User: The target is a Holliday junction resolvase from unclassified Caudoviricetes.

Target sequence: MNGKGFEKLIKESCVLQGVDITRLFDAGSYVGGEQTGTGRRFTTKNICDFILFDEGKIVFVEAKHRKQSITFESITQRKGLQKKYEASSQGKLLDCGLLVWFGNVEQCWWVHVGALDELQFITGKKSFNAKDCMKLSEEHPALCMLVDQYVPTGKRAMKLDMKTFVFDC

Starting minibinder: MSLREQLEEIRGRLYEVLEKIEEAKERGASDEELERLKEEKERIREERIPVDEMMVEEVDEKERRQ

Predicted complex (target, then binder):
């Protein structure tokens, strides 16, 4: 499964469970007049890949697909998500984090935006992997949680439980 | 039973309890019934944890040999 496959999995899993999902695309920005036909294009970066809504709660999600580990530097949305979470009365109005797929273990981890500083502190590394997530989850389950996988109707195509990690059934 | 077979069995049971929870919500089940179903879900998730740990440890050992 690749990064686009992971994003499709997230969308399909939300639809199956009735979680409202909006995909945010980086938009090309036109700079310059149409009269000239020479306008420059910018990619305006969105705060994250998805906005989820269910049970009166809004969740901002950045999706990352890796084989083994993800570098902290590669999470370019980190500061923007941290600011949004802080402005939200720290989870009363909305939540922010990442869904990270680690292909080597075939696991999806919810990594709350507040977990990133803690992961850097406890690992002393420039990156983290599924084992690091599991260690953090044992002590701070609200910061990091394995996203459950299930198989509807006996199919081999698994889905993610998009409710338990943030929305709580 | 292999680790993958154990995960498949657990994932099937998780699907069943998630369906029970959604059905109970749709028919307006009591808070007590919903709590019992959530407890059943948590028991299934607890069975998964040691299997997930063995998967991570197995892969971690394999990668150390490279």
């Amino acid at each position: 499964m690749n990064g686009k496959g992971f994003e499709k999995l997230i969308k399909e899993s939300c639809v199956l469970q009735g979680v409202d999902i909006t995909r945010l695309f980086d938009a090309g920005s036109y700079v310059g007049g149409e009269q000239t036909g020479t306008g420059r294009r910018f990619t305006t970066k969105n705060i994250c890949d998805f906005i989820l809504f269910d049970e009166g709660k809004i969740v901002f999600v950045e999706a990352k697909h890796r084989k083994q580990s993800i570098t902290f530097e590669s999470i370019t949305q980190r500061k923007g998500l941290q600011k949004k979470y802080e402005a939200s009365s720290q989870g009363k109005l909305l939540d922010c984090g990442l869904l990270v797929w680690f292909g080597n273990v075939e696991q999806c981890w919810w990594v709350h935006v507040g977990a990133l500083d803690e992961l850097q502190f406890i690992t002393g590394k420039k990156s983290f992997n599924a084992k690091d997530c599991m260690k953090l989850s044992e002590e701070h389950p609200a910061l990091c949680m394995l996203v459950d996988q299930y198989v509807p109707t006996g199919k081999r195509a698994m889905k993610l439980d998009m409710k338990t990690f943030v929305f709580d059934c | 039973m292999s680790l993958r077979e154990q995960l498949e069995e657990i994932r099937g049971r998780l699907y069943e309890v998630l369906e029970k929870i959604e059905e109970a919500k749709e028919r307006g089940a009591s808070d007590e019934e919903l709590e019992r179903l959530k407890e059943e879900k948590e028991r299934i998730r607890e069975e998964r944890i040691p299997v997930d740990e063995m998967m991570v440890e197995e892969v971690d050992e394999k990668e150390r040999r490279q």

All structures and binding outcomes here come from computation, with no experiment behind them.

How does a binder mutant with p.Arg4Tyr, p.Arg11Tyr and p.Glu22Tyr compare with the starting template?

Reply: It comes out far behind in the prediction, with no reliable placement on the target. In the template's first helix, Arg4 forms a salt bridge with target Glu106, Arg11 hydrogen-bonds to target Gln149 and lies against Tyr150, and Glu22 only grazes the target. Losing the arginines may matter, but the three mutations cannot be separated.

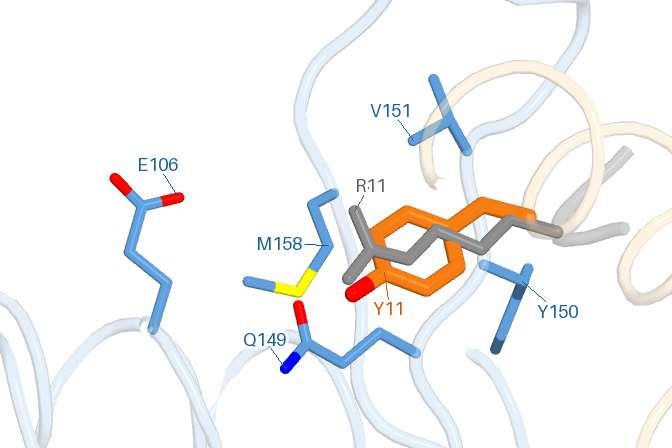
The p.Arg11Tyr site near target Gln149 and Tyr150, with the old side chain gray, the new one orange and target residues blue. Throughout, dashed lines are the polar contacts of just the one model drawn; the text counts only contacts that most of the models share.

User: What about p.Arg45Leu?

Reply: This mutant comes out behind in the prediction. Arg45, in the binder's second helix, pairs with target Asp148 and rests against Thr164. Leucine still touches the aspartate but offers no opposite charge and loses the threonine, which probably explains the setback.

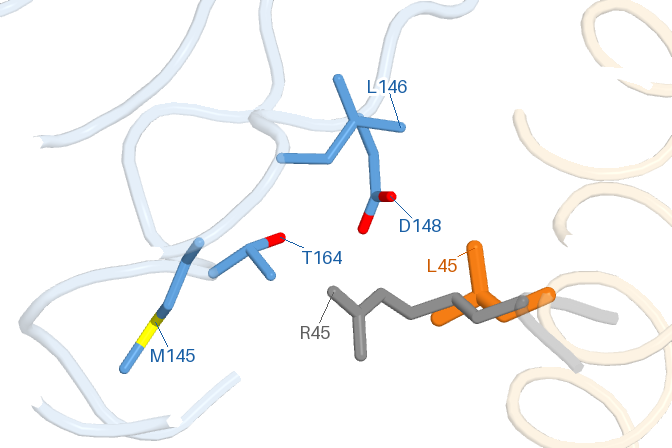
The p.Arg45Leu site with target Asp148 and Thr164.

User: And p.Tyr15Ile, p.Glu57Ser and p.Asp60Ala together?

Reply: The prediction puts them far behind, and the binder finds no dependable pose. Its Tyr15 had covered the target loop from Tyr150 to Thr153, while Glu57 and Asp60 both paired with target Lys131. Both helices are altered, so the cause is unresolved.

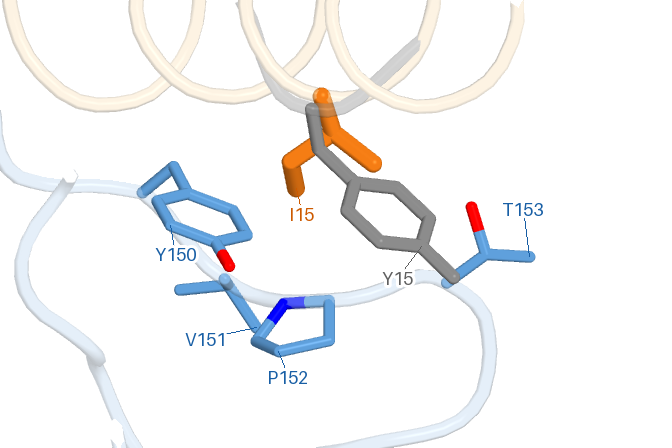
The p.Tyr15Ile site beside target Tyr150, Val151, Pro152 and Thr153.

User: What does p.Glu53Pro do?

Reply: It comes out far behind, with no trustworthy predicted complex. Binder Glu53 lies against target Met134, close to the like charge of Glu138. Proline removes that repulsion, but it cannot donate a backbone hydrogen bond and likely disrupts the second helix.

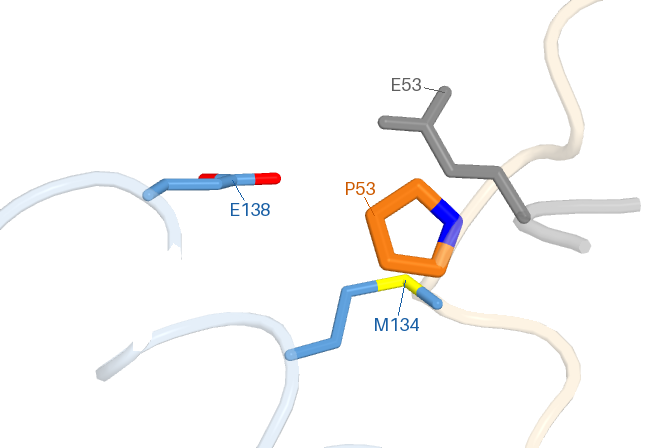
The p.Glu53Pro mutant laid onto the template's pose, near target Met134 and Glu138.

User: How about p.Tyr15Leu with p.Arg45Lys?

Reply: This pair also lands far behind in the prediction and leaves the binder's placement uncertain. Leucine replaces the ring against the target's Tyr150 loop. Lysine keeps the charge facing target Asp148 but lacks arginine's flat, multi-donor tip. Either could be responsible.

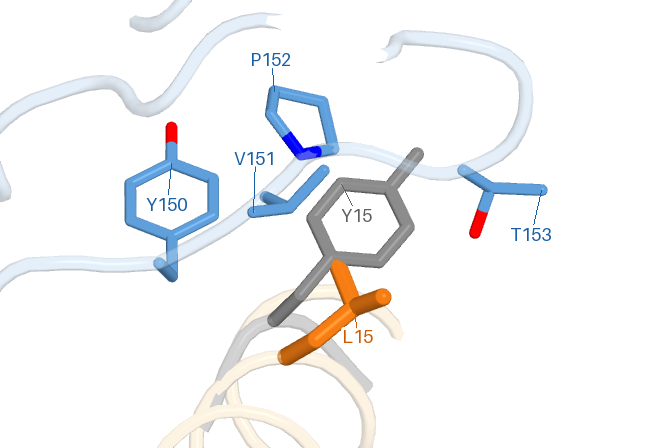
The p.Tyr15Leu site beside target Tyr150 through Thr153.

User: What happens with p.Gly12Tyr and p.Val56Ile?

Reply: The mutant comes out ahead in the prediction and becomes the template. Binder Tyr12 reaches target Val151, where glycine had no lasting contact. Ile56 keeps valine's contacts with target Lys131 and Met134 and adds Gln107 and Ala130. Backbone hydrogen bonds also appear from binder Arg11 to target Val151 and from binder Asp52 to target Gln107. Fuller packing plausibly helps, though neither mutation can take sole credit.

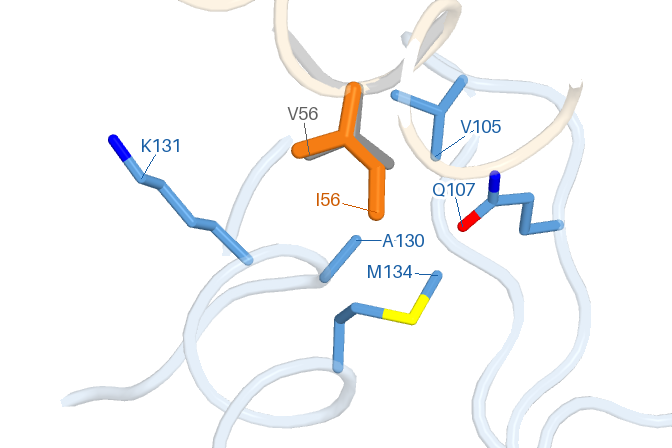
The p.Val56Ile site among target Gln107, Ala130, Lys131 and Met134.

User: And p.Arg4Glu, p.Arg11Trp and p.Glu57Trp?

Reply: They come out far behind in the prediction. Binder positions 4 and 57 lose their salt bridges to target Glu106 and Lys131. Trp11 adds packing against target Met158 but lacks arginine's hydrogen bonds to Gln149 and the Val151 backbone. The added surface apparently cannot repay those polar losses.

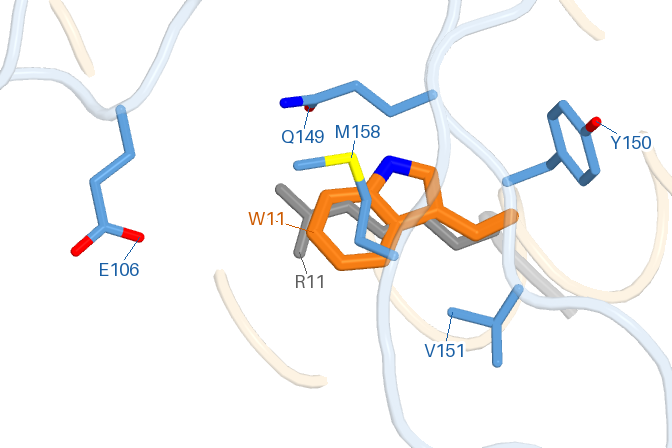
The p.Arg11Trp site with target Gln149, Tyr150, Val151 and Met158.

User: How does p.Met55Tyr fare?

Reply: In the prediction it comes out behind. The ring settles against target Val105, which binder Met55 only brushed. However, the backbone hydrogen bonds at binder Arg11 and Asp52 both disappear, so the local gain may come at the expense of the overall fit.

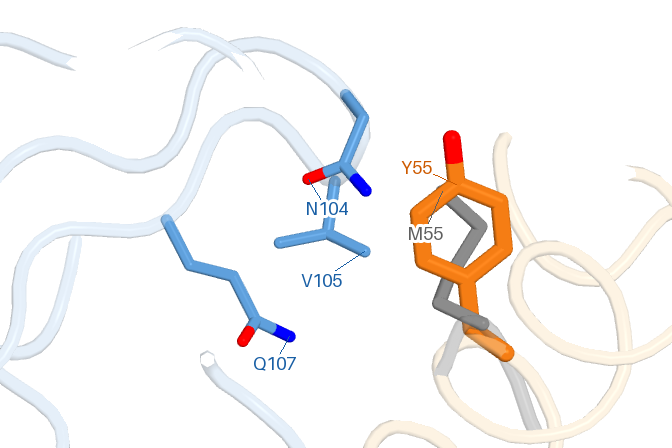
The p.Met55Tyr site near target Asn104, Val105 and Gln107.

User: What about p.Tyr15Gly?

Reply: It comes out far ahead in the prediction and is the new template. Glycine gives up nearly all of tyrosine's contact with target Tyr150 through Thr153. In exchange, binder Glu19 hydrogen-bonds to and rests on target Thr153, and binder Arg11 pairs with target Glu106. The ring may have been keeping its neighbors from better contacts, despite its own extensive packing.

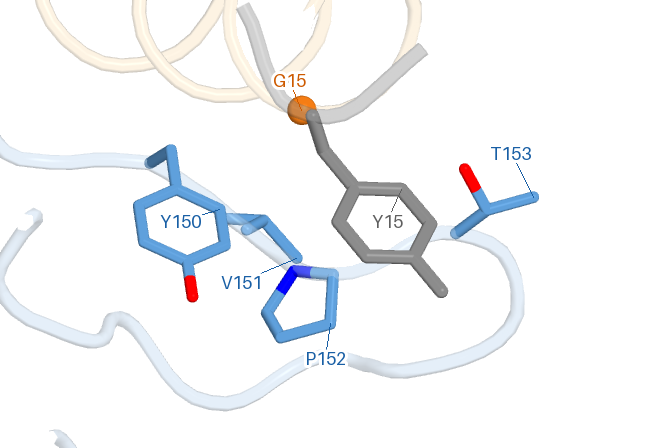
The p.Tyr15Gly site facing target Tyr150 through Thr153.

User: And p.Arg4Lys with p.Glu63Lys?

Reply: The mutant comes out about level in the prediction, so the template stays. Binder Lys4 preserves the salt bridge to target Glu106. Lys63 keeps a hydrogen bond to target Gln68 while losing the one to Asn104. Both are neutral amides, which may explain why a charge reversal is tolerated.

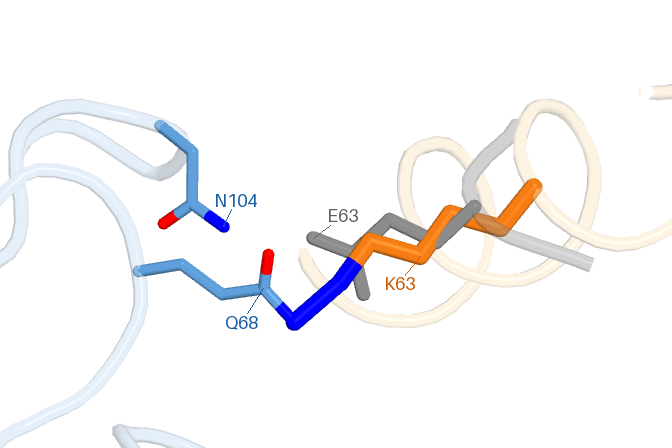
The p.Glu63Lys site with target Gln68 and Asn104.

User: What comes of p.Leu14Val, p.Leu18Val and p.Asp52Phe?

Reply: The prediction places this mutant far behind. With the shorter valines, binder position 14 loses target Asp148 and position 18 loses target Tyr150. Phe52 retains aspartate's contacts with target Gln107 and Leu146 without adding any. Thinner packing and valine's weaker preference for helices are possible causes, though the phenylalanine may contribute.

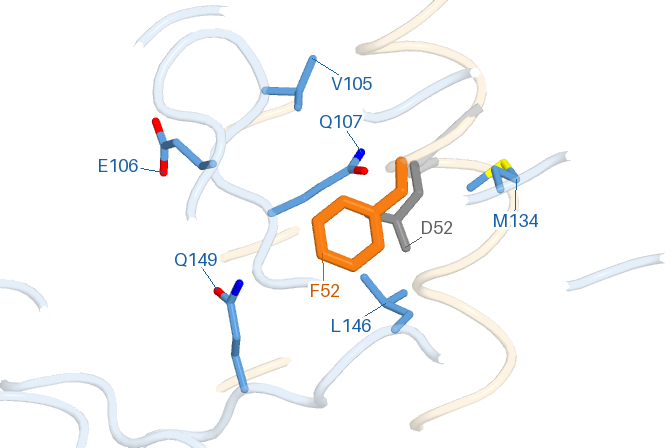
The p.Asp52Phe site near target Gln107 and Leu146.

User: How about p.Tyr12Glu, p.Leu14Ile and p.Glu63Asp?

Reply: Together they come out behind in the prediction. Binder Glu12 hardly reaches target Val151, Ile14 loses target Asp148, and the shorter Asp63 drops the hydrogen bonds to target Gln68 and Asn104. Binder Arg11 also loses its salt bridge. Several small losses may be adding up.

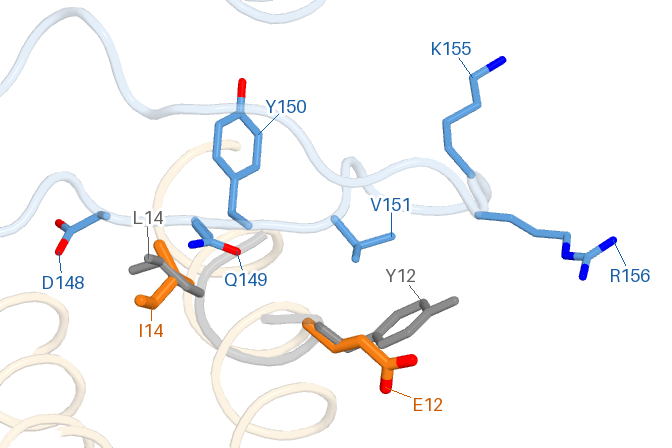
The p.Leu14Ile and p.Tyr12Glu sites with target Asp148, Tyr150 and Val151.

User: What about p.Gly15Ala and p.Glu63Pro?

Reply: This pair comes out behind in the prediction. Binder Ala15 touches target Tyr150, but the salt bridge between binder Arg11 and target Glu106 goes. Pro63 abandons target Gln68 and Asn104 and may disturb the helix end, so the alanine cannot be blamed alone.

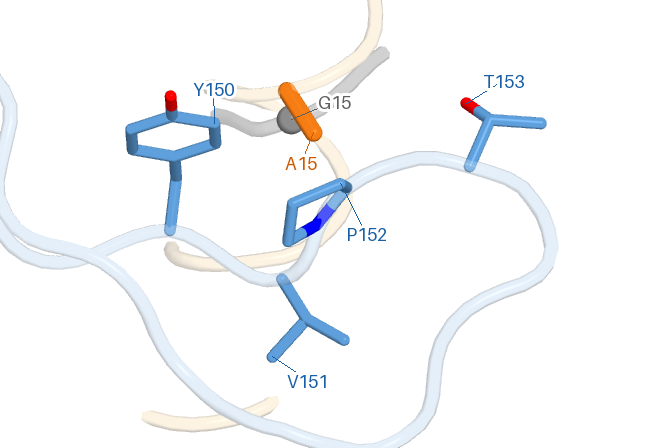
The p.Gly15Ala site facing target Tyr150 through Thr153.

User: And p.Arg11Val, p.Leu14Met and p.Leu18Val?

Reply: Here the prediction has the mutant behind. Binder Val11 keeps the backbone hydrogen bond to target Val151, but its nonpolar side chain cannot bond to Glu106 or Gln149. Binder Met14 and Val18 both touch target Tyr150, though the Asp148 contact is lost. Arginine's missing polar contacts are a plausible contributor.

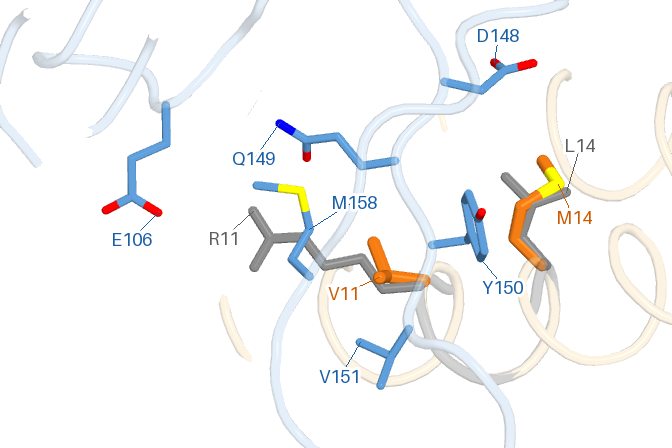
The p.Arg11Val and p.Leu14Met sites with target Glu106 and Asp148 through Val151.

User: What does p.Arg48Asn do?

Reply: It comes out ahead in the prediction and is carried forward. In the template, binder Arg48 only skims target Glu106 and Leu146 through Gln149, and asparagine makes little contact either. Binder Asp52 gains a hydrogen bond to target Gln107 and Glu57 pairs with target Lys131, although Arg11 loses its salt bridge. Trimming a long, underused side chain may let the second helix sit better.

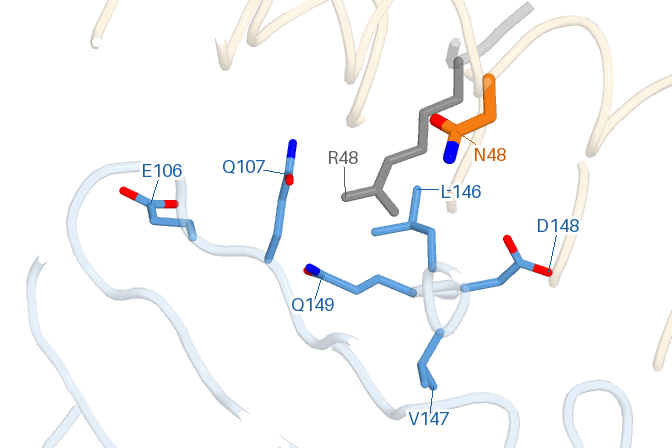
The p.Arg48Asn site near target Leu146 and Asp148.

User: How does p.Glu8Arg fare?

Reply: It comes out roughly even in the prediction and is not kept. Binder Glu8 only grazes target Val151, and arginine finds no stable partner, so this position seems to contribute little.

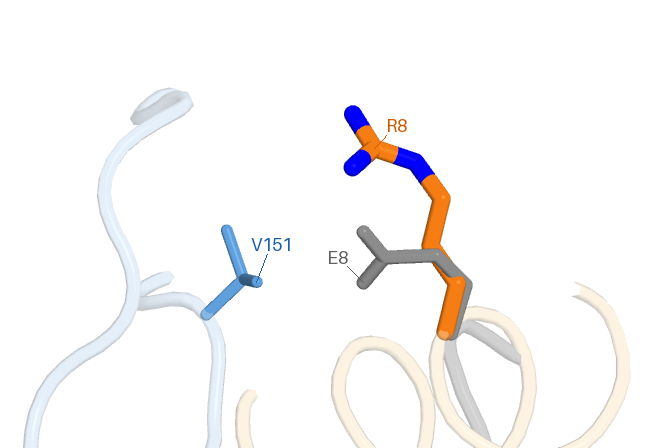
The p.Glu8Arg site near target Val151.

User: What about p.Arg11Pro, p.Gly15Thr and p.Asp60Glu?

Reply: The mutant comes out far behind in the prediction, and its pose shifts. All three positions end up without lasting target contact, erasing bonds to target Gln149, Val151 and Lys131. Proline within the first helix is a likely culprit, and threonine may crowd position 15, but neither is isolated.

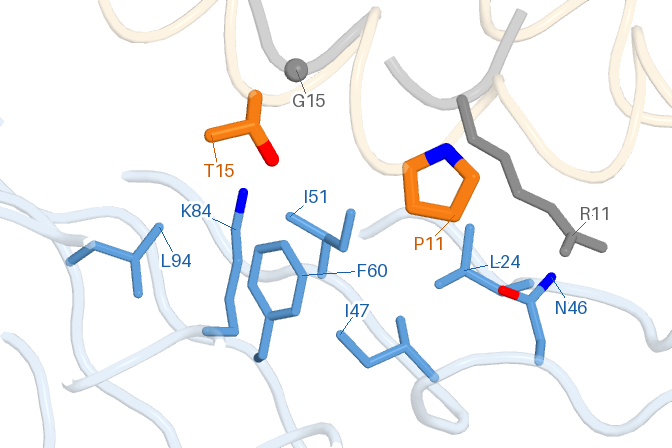
The p.Arg11Pro and p.Gly15Thr sites, with the old binder laid onto the new pose and target residues including Asn46, Ile47 and Phe60.

User: And p.Leu18Lys, p.Asp52Ser and p.Met55Trp?

Reply: This combination comes out ahead in the prediction and becomes the template. Binder Lys18 keeps leucine's contact with target Tyr150 and adds a salt bridge to Asp161. Trp55 rests on target Val105 and hydrogen-bonds to its backbone, which the earlier tyrosine did not do. Ser52 surrenders the bonds to target Gln107, while binder Ile49 gains contact with target Leu146. The gains seem to outweigh the losses, but the credit cannot be divided.

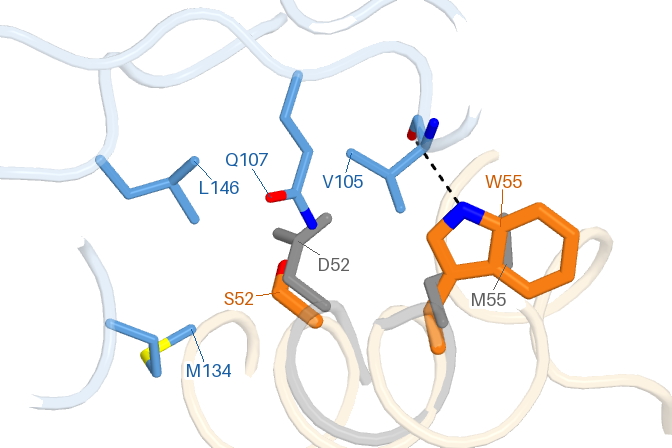
The p.Asp52Ser and p.Met55Trp sites with target Val105, Gln107, Met134 and Leu146.

User: How about p.Leu14Arg with p.Glu63Ser?

Reply: The prediction has it about level, leaving the template unchanged. Beyond leucine's contact with target Asp148, binder Arg14 adds a salt bridge there, packing on Tyr150 and a hydrogen bond to the Gln149 backbone. Ser63 loses target Asn104, however, and binder Lys41 and Arg45 let go of target Thr164. These effects may cancel.

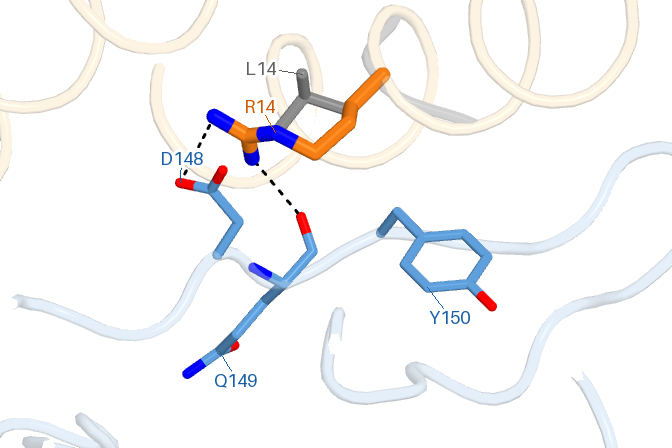
The p.Leu14Arg site with target Asp148, Gln149 and Tyr150.

User: Which design is best overall?

Reply: The one carrying p.Gly12Tyr, p.Tyr15Gly, p.Leu18Lys, p.Arg48Asn, p.Asp52Ser, p.Met55Trp and p.Val56Ile. It comes out far ahead of the start in the prediction, with a confidently modelled interface.

Final sequence: MSLREQLEEIRYRLGEVKEKIEEAKERGASDEELERLKEEKERIREENIPVSEMWIEEVDEKERRQ

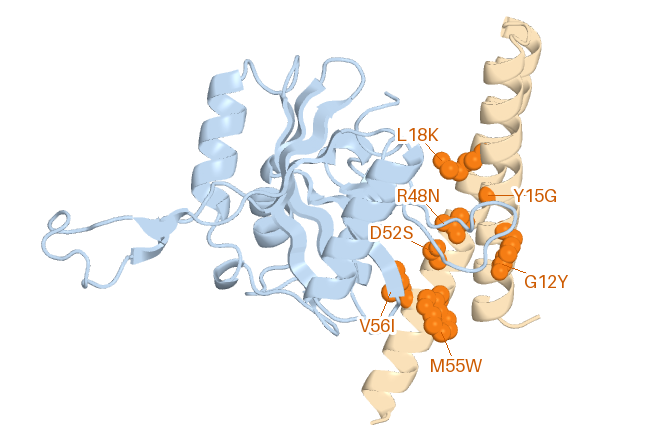
The whole final complex, with the target pale blue, the binder pale orange and side chains that differ from the start as orange spheres.

User: What does this target want from a binder?

Reply: The predictions favor positive side chains facing its acidic residues: binder Arg4 or Lys4 at target Glu106, Lys18 at Asp161 and Arg45 at Asp148. Target Lys131 is met by the binder's acidic Glu57 and Asp60.

Along the target's Gln149 to Thr153 loop, they favor binder Arg11 and Glu19 for hydrogen bonding, Tyr12 for packing, and glycine at 15, apparently to leave room. On the second helix, the best design sets Ile49 and Ile56 against target Met134 and Trp55 against target Val105, with a modest asparagine at 48. Binder positions 8 and 63 seem more forgiving of charge changes.

The predictions disfavor helix prolines, uncharged replacements for Arg11 or Arg45, and valines at 14 and 18, although much of that evidence comes from combined mutations. They also caution against bulk for its own sake, since a side chain can touch more of this target while the design as a whole fares worse.